# Minibinder variants against a bacterial HTH arsR-type domain-containing protein

The starting design was a 71-residue minibinder that rested its second and third helices against a bacterial HTH arsR-type domain-containing protein. All structures and binding effects here were computed rather than measured.

Target sequence: MTTVLPITDLQACCSPVTREVMDAGAAATLSRALKALADPARLRLLSMVSAHVDGEACVCDLTEPLGLSQPTVSHHLKVLVDAGFLTRSKRGTWAYYRLVPGALDQVAGLLANP

Starting binder: SEREEFERYLRKLLRIFRRVSRRYGDEAAIAEAAAEYERILARLSPAERHRFMAMFMDFYHENFPTEDEDD

This is the structural model for those sequences.
């Protein structure tokens, strides 16, 4: 069983890619994070959630602007939640999504040159 | 009842996803499930669509696998 580190722990474990040799575990974690971001719809979803009122959006608000069906949007959101970029909470019958603070900054920090 | 009917639709969507995913991967499976989802919505009134969409959201989160859940 491979334990995937939360994105927020990457600064504690890992140096930027270009500064030190990265171990296999850190590379796997960063790779999964990058794969989650490597999709135009998922990048748009992150942007839309960030711009939404109070930084939180319901799936019902995300489908029409993207022109994608709810199963497709729900799939993308779950990929982002599982990778640690979004959190999901339920309010009544609807789920809401919010950015994980610092998660994108962590990934960017690992990729940026000194 | 409406709940029983919607649950049957949701189980059909999950069966489609699982069948397609084993052969062609999750992206193809989502595409096929999405196509059937739209056919289901086409049968429903606007009020029914709203309720079905809410049920699907919970059902998806609880039942559709990710890489982590396949381990």
């Amino acid at each position: 069983m491979t334990t995937v580190l939360p994105i927020t722990d990457l600064q504690a474990c890992c140096s930027p890619v270009t500064r030190e040799v990265m171990d296999a575990g850190a590379a796997a974690t960063l790779s999964r994070a990058l794969k989650a971001l490597a999709d135009p719809a998922r990048l748009r979803l992150l942007s839309m959630v960030s711009a939404h009122v109070d930084g939180e959006a319901c799936v019902c608000d995300l489908t029409e602007p993207l022109g994608l069906s709810q199963p497709t949007v729900s799939h993308h959101l779950k990929v982002l939640v599982d990778a640690g970029f979004l959190t999901r909470s339920k309010r009544g019958t609807w789920a809401y999504y919010r950015l994980v603070p610092g998660a994108l900054d962590q990934v960017a920090g690992l990729l940026a040159n000194p | 009842s409406e709940r029983e009917e919607f649950e049957r639709y949701l189980r059909k969507l999950l069966r489609i996803f699982r069948r397609v995913s084993r052969r062609y991967g999750d992206e193809a499976a989502i595409a096929e499930a999405a196509a059937e989802y739209e056919r289901i919505l086409a049968r429903l009134s606007p009020a029914e669509r709203h309720r079905f969409m809410a049920m699907f959201m919970d059902f998806y989160h609880e039942n559709f696998p990710t890489e982590d859940e396949d381990d």

The binder's helix 2 lay along target S69 to T72 and H75. Helix 3 spanned the target's Q70–K78 helical stretch and its strand residues R88, K90 and W94, while the following loop reached target K78 and D82. Each step swapped binder residues in the baseline, the best design up to that point.

## Step 1: M57E

Binder M57, in helix 3, lay against target V59 and W94. With M57E, the binder was expected to bind more tightly. The glutamate still touched target V59, formed a salt bridge with R88 and hydrogen-bonded to Y97, probably satisfying polar groups that methionine could not. The swap was kept.

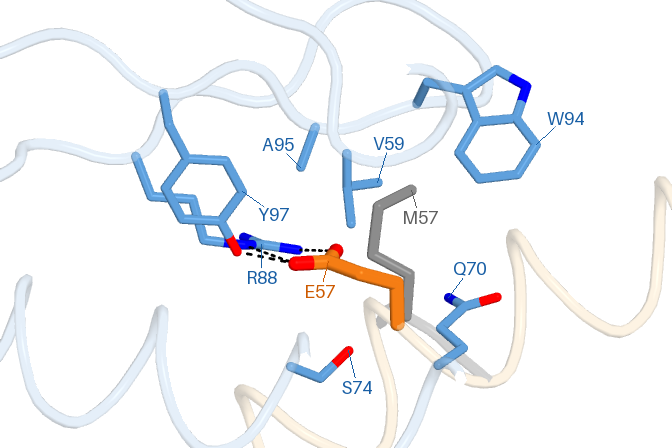
M57E near target V59, R88, W94 and Y97, with the old side chain gray, the new one orange and target residues blue. Only one of the repeated predictions is pictured each time, with dashes for its possible hydrogen bonds; a bond that most other predictions lack is treated as absent in the text.

## Step 2: E38Y

Binder E38, in helix 2, only grazed target S69. E38Y was likely a wash and was not kept. The tyrosine leaned on target S69 and hydrogen-bonded to the Q70 backbone, contacts perhaps too exposed to add much.

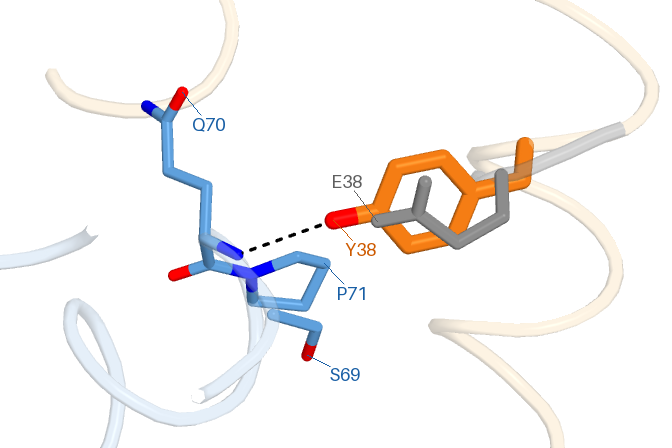
E38Y beside target S69, Q70 and P71.

## Step 3: A33V

Binder A33, in helix 2, had no lasting target contact. With A33V, the modelled binder held the target more firmly. Valine reached target P71, and its extra methyl groups probably covered more of that nonpolar ring. It joined the baseline.

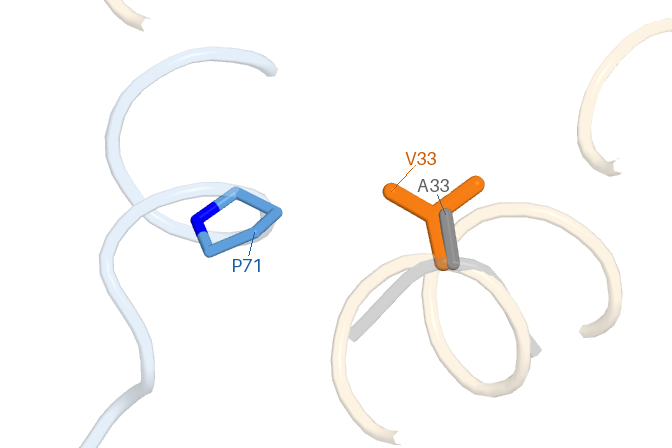
A33V beside target P71.

## Step 4: F56R

Binder F56, in helix 3, rested on target Q70 and P71. F56R was predicted to be highly detrimental to binding and was dropped. Arginine retained only the P71 contact, and binder A34 lost its hold on that proline. Although binder E57 and H61 gained contacts, a flexible, charged chain likely made a poor substitute for the ring.

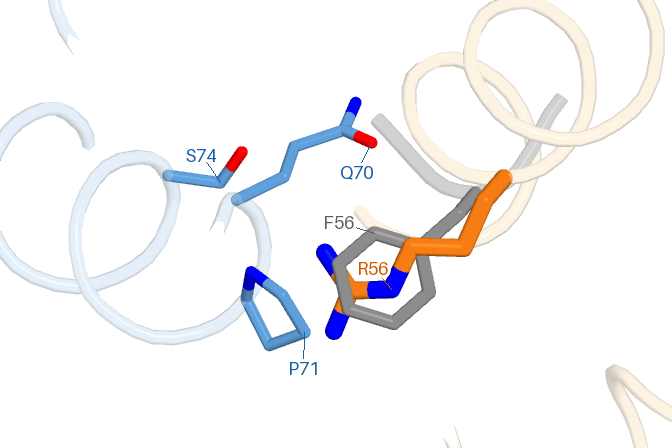
F56R near target Q70, P71 and S74.

## Step 5: F64L

Binder F64, in the loop after helix 3, brushed target K78. Placed in the baseline, F64L shifted predicted binding unfavorably and was discarded. Leucine touched K78 just as lightly, and binder T66 gained a hydrogen bond to target D82, so the contacts did not explain the decline.

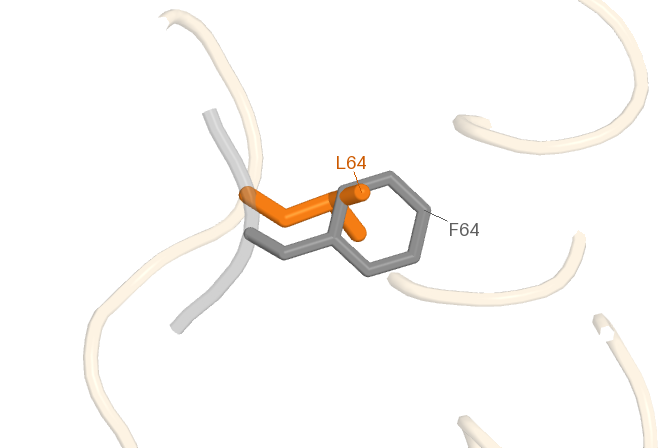
F64L, with no target residue near enough to show.

## Step 6: Y60F and H61F

In helix 3, binder Y60 touched target S74, H75 and K78 and hydrogen-bonded to H75. Binder H61 lay on target R88, with a backbone hydrogen bond to K78. Taken together, Y60F and H61F appeared to favor binding in the prediction, and both were kept.

Binder F60 preserved the packing without the hydrogen bond, while F61 nestled among target K78, V81, R88 and Y97. Better filling of that patch was a plausible cause, but neither swap was tested alone.

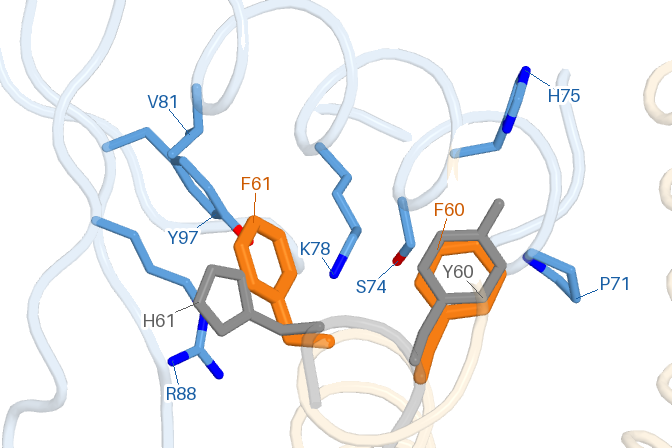
Y60F and H61F among target S74, H75, K78, V81, R88 and Y97.

## Step 7: E57L

Binder E57 touched target V59, paired with R88 and hydrogen-bonded to Y97. With E57L, the binder was expected to bind less tightly, so glutamate stayed. Leucine met target V59, Q70 and W94 but made neither polar bond, and binder V33, A54 and F56 lost contacts. As with methionine, nonpolar packing alone seemed to suit this site less.

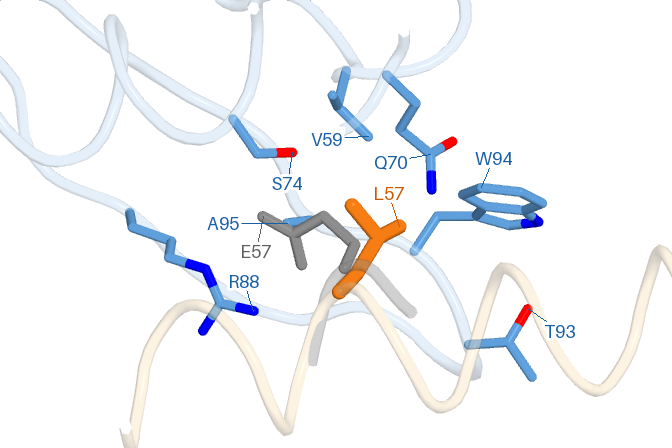
E57L near target V59, Q70, R88 and W94.

## Step 8: F56V and E57Y

Binder F56 covered target Q70 and P71, while its neighbor E57 engaged target V59, R88 and Y97. F56V with E57Y was likely a major setback and was rejected. The variant could not be placed reliably on the target, leaving its contacts unknown. Losing the ring, losing the charge or crowding by tyrosine could each have contributed.

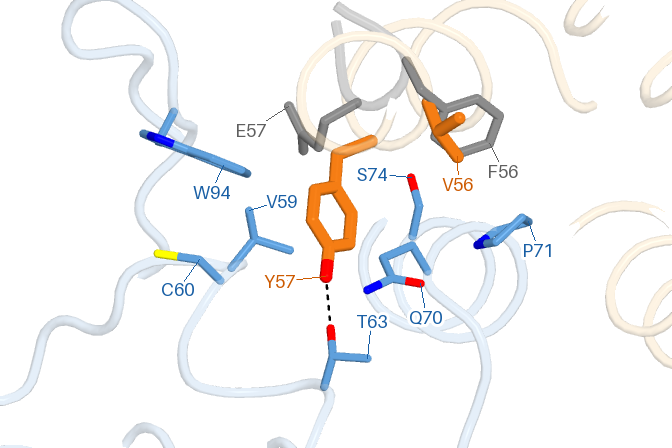
F56V and E57Y with target V59, Q70, P71, S74 and W94.

## Step 9: Y37L and E38R

In helix 2, binder Y37 lay across target Q70 and P71 and hydrogen-bonded to Q70, and binder E38 skimmed target S69. With Y37L and E38R, the modelled binder held the target far less firmly, and neither was kept.

Leucine touched only target P71, and arginine found no stable partner. Among other shifts, binder M53 lost its backbone hydrogen bond to target Q70. Weaker anchoring of Q70 was a likely cause, though the arginine's share could not be separated.

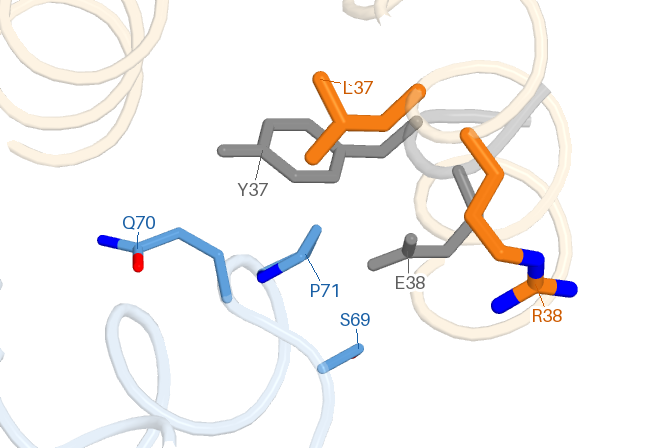
Y37L and E38R beside target S69, Q70 and P71.

## Step 10: D58F

Binder D58, in helix 3, formed salt bridges with target R88 and K90. Relative to the baseline, D58F was predicted to be neutral for binding, and aspartate stayed. The ring spread over target R88, K90, T93, W94 and A95, but the aspartate's bridges vanished, as did that of binder E57. Added packing probably just offset the lost charge pairing.

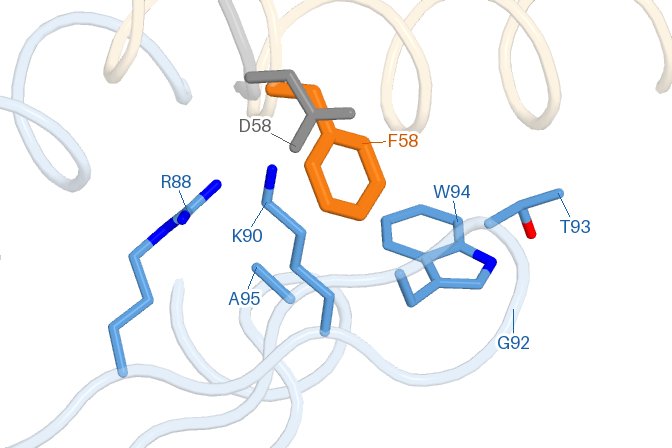
D58F against target R88, K90, T93, W94 and A95.

## Step 11: D68E

Binder D68, in the terminal loop, made no persistent target contact. D68E left computed binding where it was and was not adopted. The longer side chain reached target R32, but a contact from a presumably mobile tail may have been worth little.

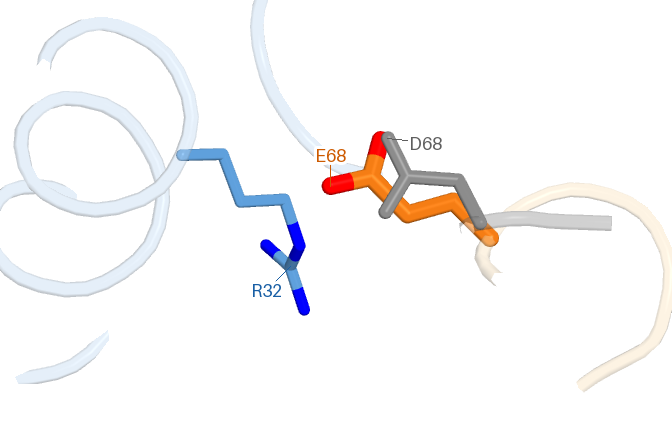
D68E beside target R32.

## Step 12: T66S

Binder T66, in the same loop, touched target K78 and hydrogen-bonded to D82. On its own, T66S appeared binding-neutral in the prediction, and threonine remained. Serine held neither contact, suggesting that they contributed little.

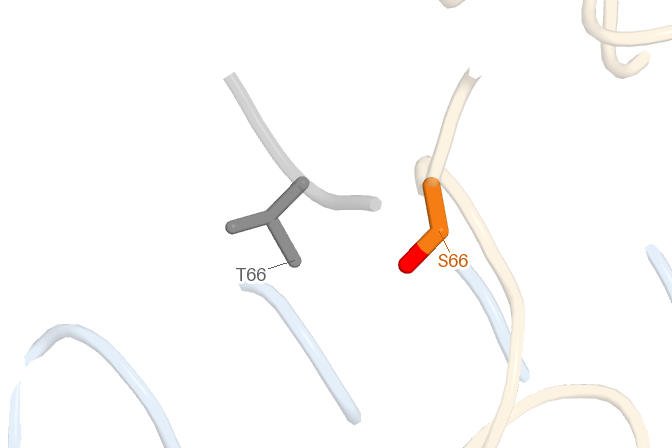
T66S, with the old binder overlaid on the new pose and no target residue near enough to show.

## Step 13: D26V

Binder D26, in helix 2, made glancing contact with target H75. With D26V, the binder was expected to bind more tightly, and the swap was carried forward.

Valine also scarcely touched H75, so the benefit was probably indirect. Binder E27 no longer sat near the like-charged target D39, binder A54 reached target T93, and binder T66 reached target H75. Binder E57 traded its salt bridge with target R88 for a hydrogen bond to Q70.

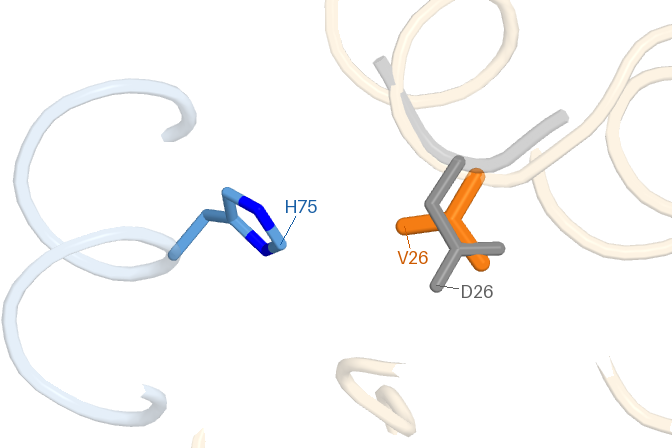
D26V near target H75.

## Step 14: F61E and F64A

Binder F61 sat among target K78, V81, R88 and Y97, and both it and binder F64 had backbone hydrogen bonds to K78. F61E with F64A was likely a severe setback and was dropped. Glutamate formed a salt bridge with target R88 and alanine touched K78, but the binder shifted, and its E57 and D58 lost bonds to target Y97 and R88, respectively. The new charge pair apparently could not make up for removing both rings.

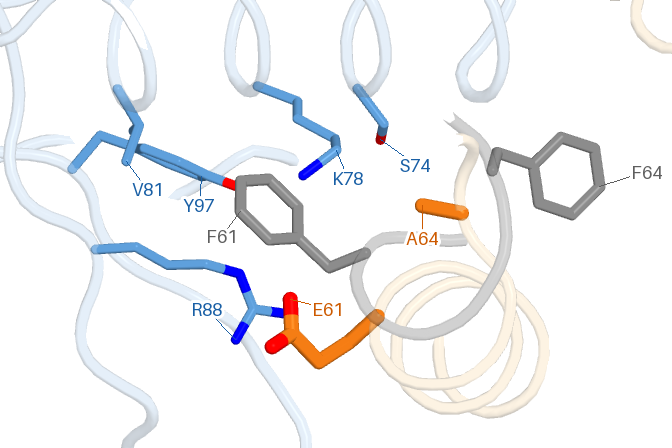
F61E and F64A near target K78, V81, R88 and Y97.

## Step 15: F61P

Binder F61 again began against target K78, V81, R88 and Y97. With F61P, the modelled binder held the target much less firmly, so phenylalanine stayed. No dependable bound arrangement emerged. Proline lacks a backbone amide hydrogen, so it probably disturbed helix 3 as well as removing the aromatic packing.

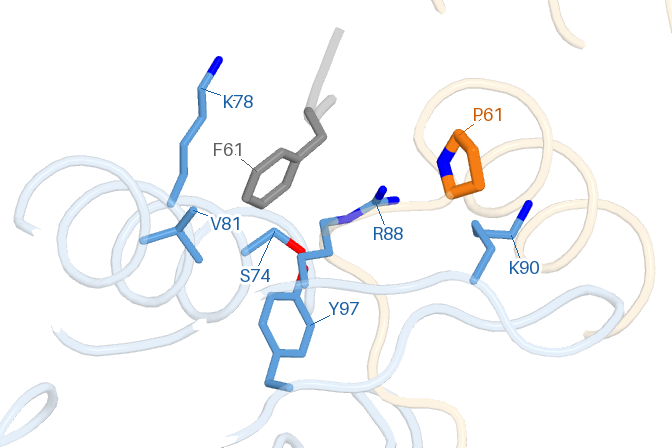
F61P overlaid on the earlier design's pose, near target K78, V81, R88 and Y97.

## Step 16: I30M and F56Y

Binder I30, in helix 2, touched target T72 and H75, and binder F56 covered target Q70 and P71. Together, I30M and F56Y were predicted to be detrimental to binding and were not kept. Methionine exchanged target T72 for P71, tyrosine retained the ring's contacts, and binder E38 left target S69. Poorer methionine fit or the cost of burying a hydroxyl could have been responsible.

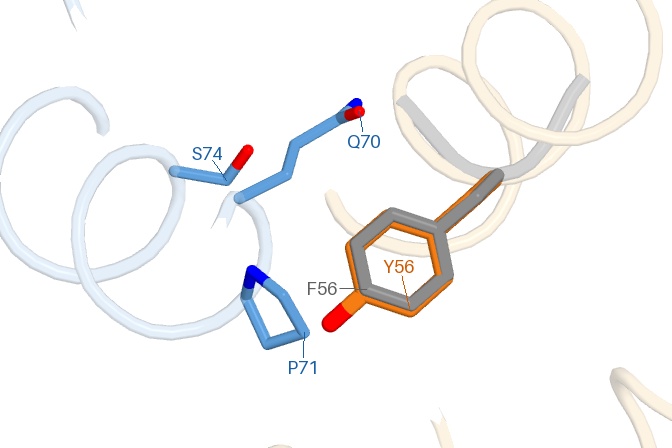
F56Y near target Q70, P71 and S74.

## The resulting design: D26V, A33V, M57E, Y60F and H61F

The best variant carried these five swaps. It was predicted to bind far better than the start, with a confidently modelled interface.

Final binder: SEREEFERYLRKLLRIFRRVSRRYGVEAAIAEVAAEYERILARLSPAERHRFMAMFEDFFFENFPTEDEDD

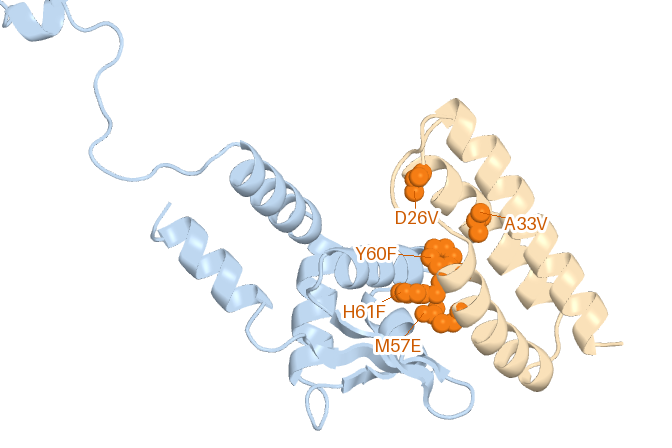
The final complex, with the target pale blue, the binder pale orange and side chains that differ from the start as orange spheres.

## What the target wants from a binder

The predictions favored close packing around target Q70 and P71, supplied by binder V33, A34, Y37 and F56, with Y37 also hydrogen-bonding to Q70. They favored phenylalanines at binder positions 60 and 61 as a pair, the latter facing target K78, V81, R88 and Y97. At binder position 57, a hydrogen-bonding glutamate outranked methionine and leucine, and at 26, valine outranked aspartate despite little direct contact.

Binder position 58 accepted either charge pairing or aromatic packing, and E38Y, T66S and D68E made little difference. The predictions argued against arginine at 56, proline at 61 and leucine at 64. Every variant that stripped the aromatic ring from binder position 37, 56 or 61, alone or alongside another swap, ranked far below its baseline.